# Substitutions in a minibinder against a RelE/ParE family toxin

Target, a bacterial type II toxin-antitoxin system toxin of the RelE/ParE family: MIKIIYTKQSLKHLQQIKEFISKNNPQNANNFLLKIKQQIELLVEFPQIGKVNLTMNHENIRDYVVQGYKIIYKINDNNILIIAVYKNTNFDESILSKYK

Starting binder, 63 residues: MNISKEEAEKILLKVINKLQDILEELNKLIEEAGEGAGLLEKIREIVETLMIIFLKIYKKVMQ

Co-folded model of the target and the binder:
Amino acid sequence: MIKIIYTKQSLKHLQQIKEFISKNNPQNANNFLLKIKQQIELLVEFPQIGKVNLTMNHENIRDYVVQGYKIIYKINDNNILIIAVYKNTNFDESILSKYK
Amino acid sequence: MNISKEEAEKILLKVINKLQDILEELNKLIEEAGEGAGLLEKIREIVETLMIIFLKIYKKVMQ
């Protein structure tokens, strides 16, 4: 059985997104996180639906766009590792090299 | 003639990937437009709905 594992960074990203959305409407933040979680669960069944991350160009490091955010994840033998969740283009993808 | 499961998978993944490209571009344009992005946000919602439909079809085909 393949698990979903979140890095500390990706959990921090999700918390920051929740806080940002909650400023306007806490209900919208919960609905958004449920949608994100549901879409992340699809990666367990269909890890190939994300595009190969162009910065790393590694078959197992992929991007998946959900609800205006980009999810960067790695396909491992026993898990899907969620590396980052971000909205803007300012995420420093050079840190992805440590997940090769 | 029926499309094989493998052929259907290739087509659906190609469409899903193209929709993700469109969503990435829409996200950039919305970010750049700021408060003036209302029409772009509506278009993004439509594209997201379409992508969800294709993901549901993809899930059904792969089962």

The target site combines a helix (Gln39, Leu42, Glu45), a loop (Phe46 to Lys51) and two strands joined by a turn (Asp63 to Lys70). Binder helix 1 hydrogen-bonds to the target backbone through Gln20 and Asn27 and forms salt bridges through Asp21 and Glu24. Helix 2 lies against target Phe46, Ile49, Tyr64 and Gln67.

All structures here are computed, so every effect on binding is a prediction rather than a measurement. Each candidate is built from, and compared with, the template, the best design so far. Substitutions always refer to the binder.

## 1. R44Y and E48M

With R44Y and E48M in helix 2, predicted binding is much weaker. In the template, Glu48 hydrogen-bonds to the backbone of target Gly68, which Arg44 only grazes. Methionine cannot provide a comparable polar group, but the candidate has no reliable modeled pose to confirm that explanation.

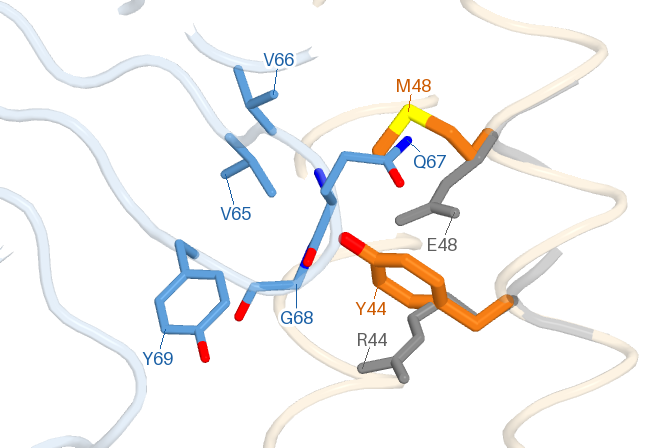
E48M and R44Y, overlaid on the template's pose near target Val65 to Tyr69, with old side chains gray, new ones orange and target residues blue. These views use one predicted model apiece and draw its polar contacts as dashes; the text follows the consensus of the predictions, so the two can differ.

## 2. Q20D and R44L

Predicted affinity falls sharply with Q20D and R44L. Gln20, in helix 1, hydrogen-bonds to the backbone of both target Ile49 and Val65. Aspartate is shorter and lacks the amide's hydrogen donor, so it may not sustain that bridge. The candidate's placement is uncertain, and losing Arg44 could also contribute.

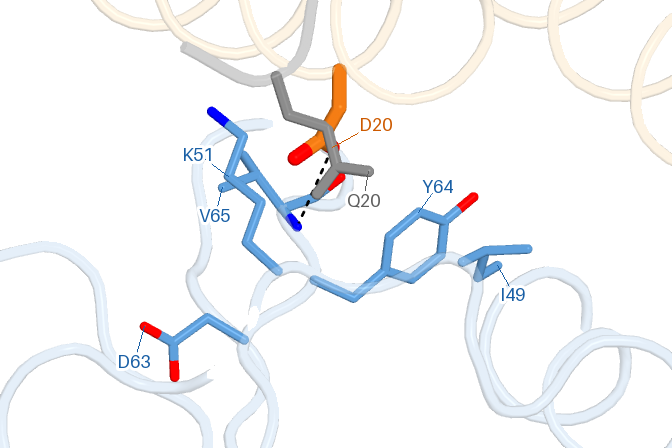
Q20D beside target Ile49, Lys51, Tyr64 and Val65.

## 3. E24D and E31P

The candidate carrying E24D and E31P is predicted to bind more weakly. Glu24 pairs with target Lys70, while Glu31 lies at the fringe near target Asn88. Aspartate shortens the acid's reach and proline may distort helix 1, though neither effect can be checked without a dependable pose.

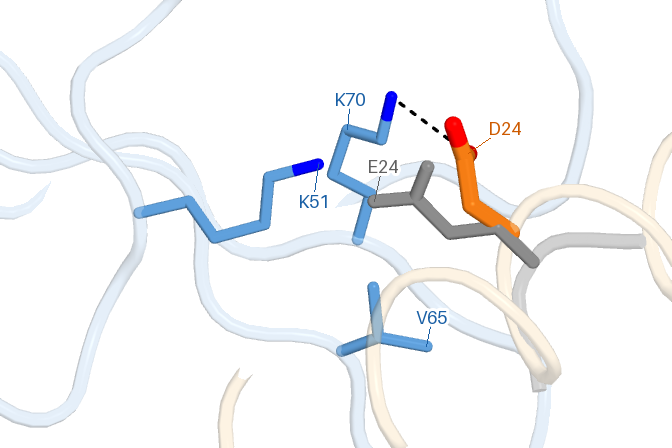
E24D with target Lys51, Val65 and Lys70.

## 4. I16S and E48Q

Predicted binding is improved by I16S and E48Q. Ser16, like the isoleucine before it, only brushes target Ile49. Gln48 trades glutamate's bond to the target Gly68 backbone for hydrogen bonds to target Gln39 and the Gln67 backbone, and binder Asn27 also switches from Gly68 to Gln67. An amide can both donate and accept hydrogen bonds, which plausibly suits this turn, although its effect is not isolated. This candidate becomes the template.

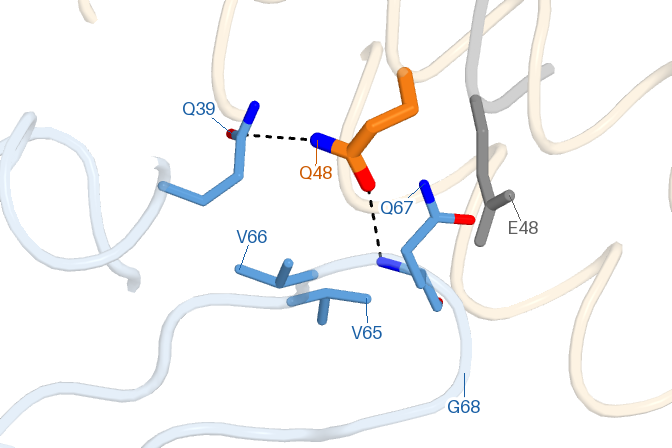
E48Q between target Gln39 and the Val65 to Gly68 segment.

## 5. E9M, L23M and I52V

Together, E9M, L23M and I52V score below the template in predicted binding. Met9 reaches target Phe46 and Met23 extends from target Val65 to Gln67, while Val52 draws back from target Gln39. Binder Gln20 loses its bond to the target Val65 backbone, and binder Gln48 its bond to target Gln39. The added packing apparently does not offset these losses, and the template stays.

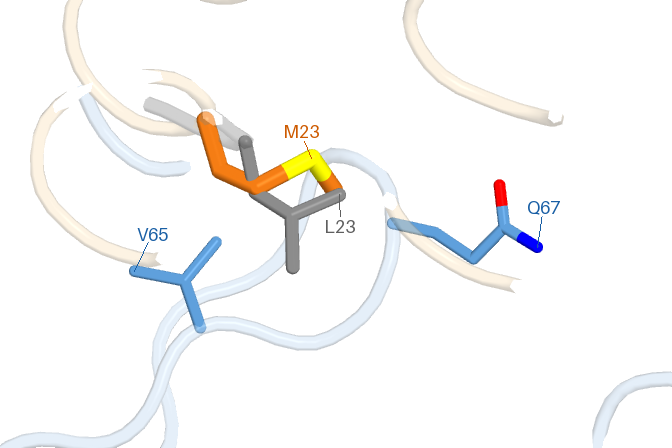
L23M against target Val65 and Gln67.

## 6. N17Y and E24N

N17Y with E24N leaves predicted binding essentially unchanged. Where Asn17 touches only target Lys51, Tyr17 lies along target Ile49 to Lys51 and hydrogen-bonds to target Arg62 and the target Gln48 backbone. Position 24 largely gives up its contact with target Val65. The effects may cancel, or both may be small; neither substitution is kept.

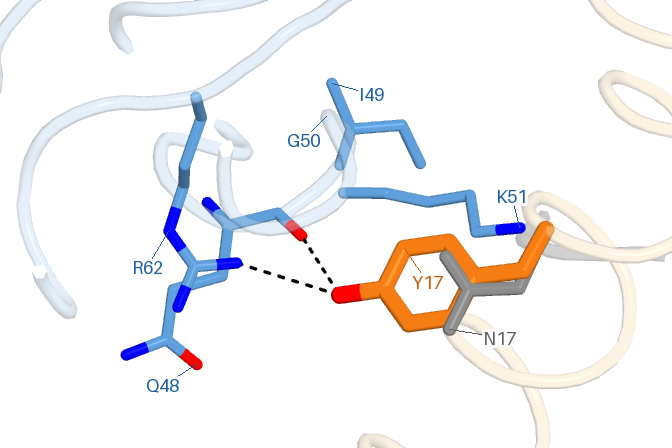
N17Y alongside target Gln48 to Lys51 and Arg62.

## 7. D21W, E24N and E31T

Combining D21W, E24N and E31T makes predicted binding far weaker. In the template, Asp21 forms a salt bridge with target Lys51, Glu24 meets target Val65, and Glu31 hydrogen-bonds to target Asn88. No convincing pose emerges. Since E24N is tolerated in candidate 6, the other substitutions, or the removal of three acids at once, are likelier causes.

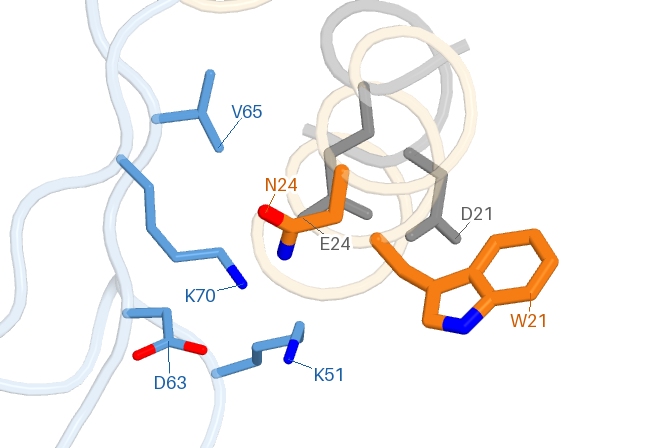
E24N and D21W near target Lys51, Asp63, Val65 and Lys70.

## 8. S16L and D21K

Predicted affinity falls with S16L and D21K. Leu16 gains hydrophobic contact with target Ile49, but Lys21 replaces the salt bridge to target Lys51 with a like charge that scarcely meets it. Binder Gln20 also loses its bond to the target Ile49 backbone. Repulsion or the larger residue at 16 could be shifting helix 1.

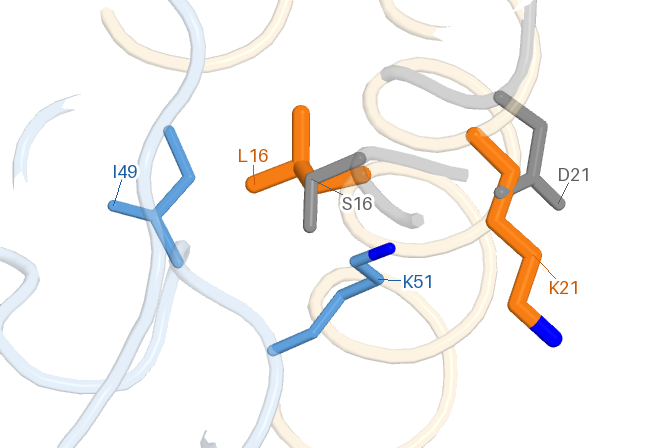
S16L and D21K facing target Ile49 and Lys51.

## 9. E9D, I52M and L55K

This candidate, with E9D, I52M and L55K, is predicted to bind more weakly. Asp9 sits clear of the target, and position 52 moves from target Gln39 to Leu42. Leu55 rests on target Phe46 and Ile49, whereas Lys55 turns to target Leu42 and hydrogen-bonds to Tyr64. Putting a charge into this hydrophobic patch is probably costly, and binder Gln20 again loses its bond to target Ile49.

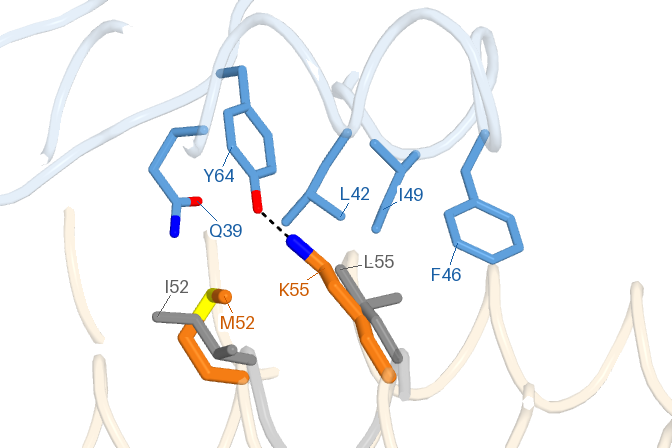
L55K and I52M among target Gln39, Leu42, Phe46, Ile49 and Tyr64.

## 10. D21W and K59Y

Predicted binding is reduced by D21W and K59Y. Trp21 lies against target Lys51 and Leu54, and Tyr59 against target Phe46, but these contacts replace salt bridges to target Lys51 and Glu45, respectively. Hydrogen bonds from binder Gln20 to target Ile49 and from binder Gln48 to target Gln39 also disappear. Aromatic bulk seems a poor exchange for these polar interactions.

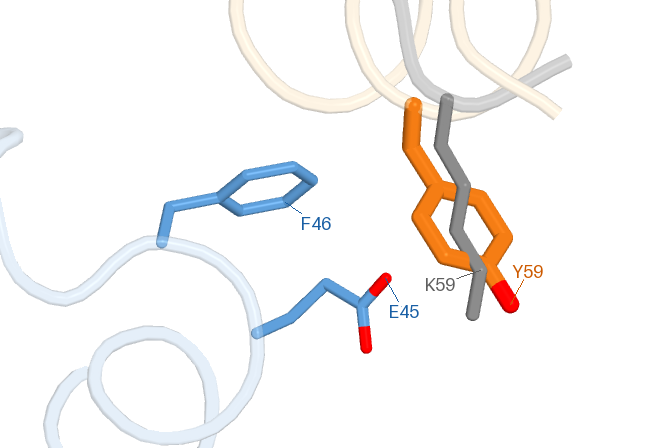
K59Y next to target Glu45 and Phe46.

## 11. L12G, L23S and Y58F

A large drop in predicted affinity follows L12G, L23S and Y58F. Gly12 no longer reaches target Phe46, Ser23 leaves target Val65, and Phe58 keeps only a marginal contact with target Phe46. Binder Asn27 also loses its backbone bond to target Gln67. Uncovering both hydrophobic areas likely accounts for much of the drop, and glycine may destabilize helix 1.

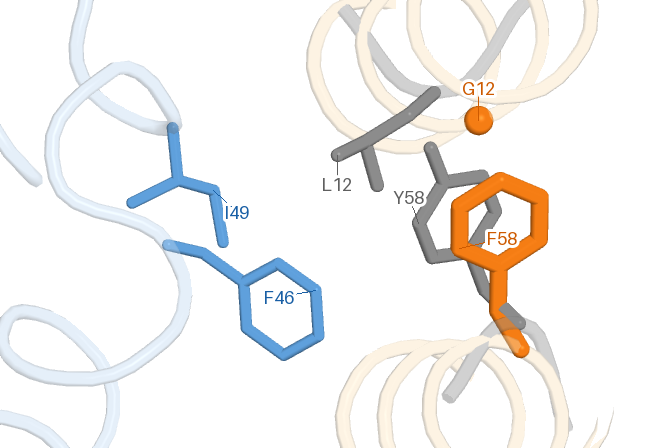
Y58F and L12G around target Phe46 and Ile49.

## 12. K14E, M51F and I52V

With K14E, M51F and I52V, predicted binding is stronger. Position 14 remains off the interface, Phe51 takes over methionine's contact with target Tyr64, and Val52 touches target Gln39 and Leu42 only lightly. Binder Leu55 gains contact with target Leu42, and binder Glu45 pairs with target Lys35. A ring may fit Tyr64 better, but the substitutions are not separated. All three enter the template.

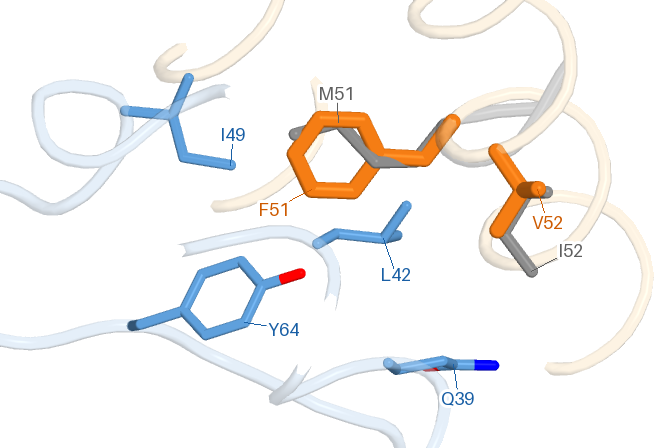
M51F and I52V with target Gln39, Leu42, Ile49 and Tyr64.

## 13. E9T, E31K and F51L

Predicted affinity is about the same after E9T, E31K and F51L. Positions 9 and 31 remain peripheral, and Leu51 still meets target Tyr64, although binder Leu55 loses contact with target Leu42. This suggests that position 51 does not require an aromatic ring. The template is retained.

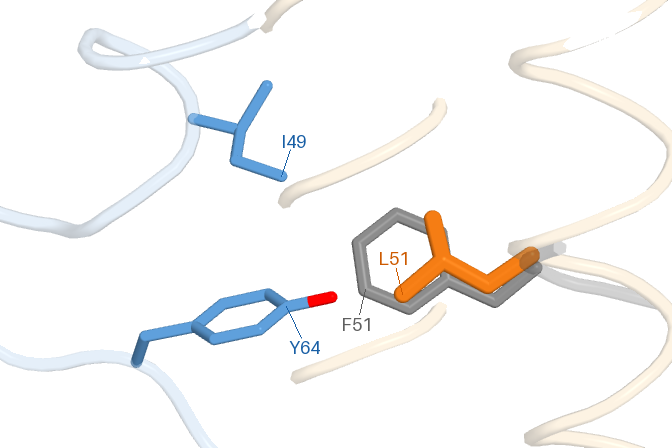
F51L beside target Ile49 and Tyr64.

## 14. L19Y and Q20N

Predicted affinity rises with L19Y and Q20N. Leu19 has no stable target contact, whereas Tyr19 lies against target Tyr64 and hydrogen-bonds to the target Val65 backbone. Asn20 preserves the backbone bonds to target Ile49 and Val65, and its shorter side chain may make room for the tyrosine. Binder Glu24 regains its salt bridge to target Lys70 and Phe51 reaches target Ile49, which Leu12 and Leu13 release. The pair is carried forward as the template.

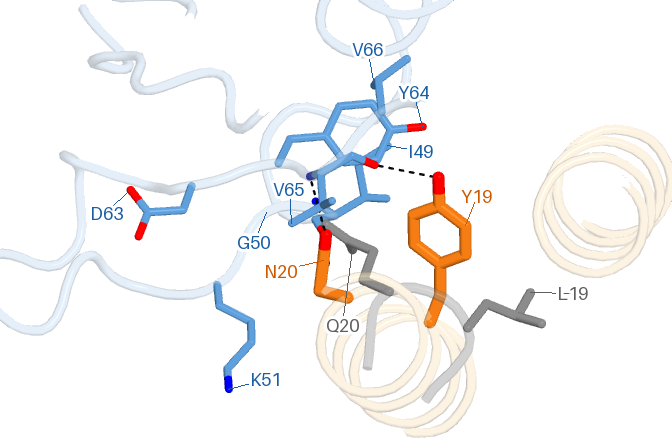
Q20N and L19Y between target Ile49 to Lys51 and Asp63 to Val66.

## 15. N20H, N27S and L55Y

The combination of N20H, N27S and L55Y scores far below the template in predicted binding. It replaces the amides bonded to the target backbone at Ile49, Val65 and Gln67, along with the leucine seated among target Leu42, Phe46 and Ile49. Histidine and tyrosine may be too bulky and serine too short, but the binder cannot be placed well enough to tell.

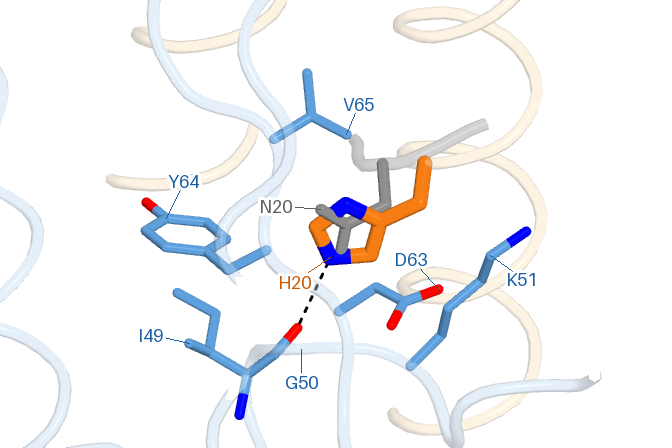
N20H near target Ile49 to Lys51 and Asp63 to Val65.

## 16. E31L, R44I and Q48K

E31L, R44I and Q48K greatly reduce predicted affinity. Glu31 has no lasting contact in the template, but binder Arg44 and Gln48 both meet target Gln67, the latter through a backbone hydrogen bond. Lysine cannot reproduce an amide's bonding pattern, and isoleucine lacks arginine's reach. With the pose unresolved, either could be responsible.

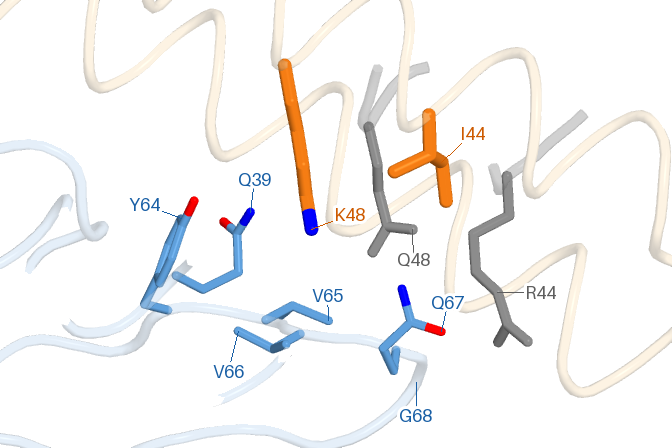
Q48K and R44I near target Gln39 and Tyr64 to Gly68.

## 17. N27D, E31Y and Y58M

With N27D, E31Y and Y58M, the binder is predicted to bind much more weakly. Asp27 stays beside target Gly68 but hydrogen-bonds to target Asn88 instead of the Gln67 backbone. Tyr31 finds no partner, and Met58 loses tyrosine's contact with target Phe46. The missing amide donor and the missing ring are both plausible causes.

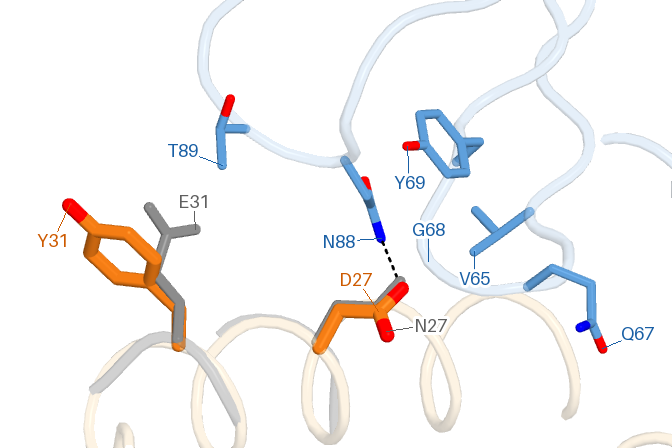
N27D and E31Y near target Gln67, Gly68, Asn88 and Thr89.

## Final design and target preferences

The best design is candidate 14: MNISKEEAEKILLEVSNKYNDILEELNKLIEEAGEGAGLLEKIREIVQTLFVIFLKIYKKVMQ

It carries K14E, I16S, L19Y, Q20N, E48Q, M51F and I52V. It is predicted to bind far more tightly than the starting binder, and its interface is modeled with confidence.

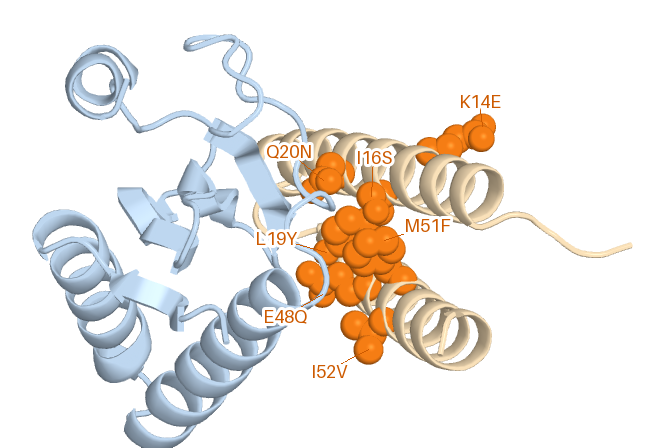
The final complex, with the target pale blue, the binder pale orange and side chains that differ from the start as orange spheres.

The predictions favor neutral amides facing the target's exposed backbone: Asn20 bridging target Ile49 and Val65, and Asn27 and Gln48 at target Gln67. Tyr19 adds both a backbone bond and ring contact with target Tyr64. They also favor hydrophobic cover, with Leu12 and Tyr58 on target Phe46, Leu23 on target Val65, phenylalanine or leucine at 51 on target Tyr64, and Leu55 among target Leu42, Phe46 and Ile49. Around these, Asp21 and Lys59 complement target Lys51 and Glu45, while the acid at 24 appears more dispensable.

Predicted binding is weaker in candidates that put a charge at 20, 27 or 55, lysine or methionine at 48, very small residues at 12 and 23, or that replace Asp21 or Arg44. Because every candidate combines substitutions, these individual preferences remain inferences. Overall, the predictions favor added packing that preserves the backbone hydrogen bonds and charge pairs.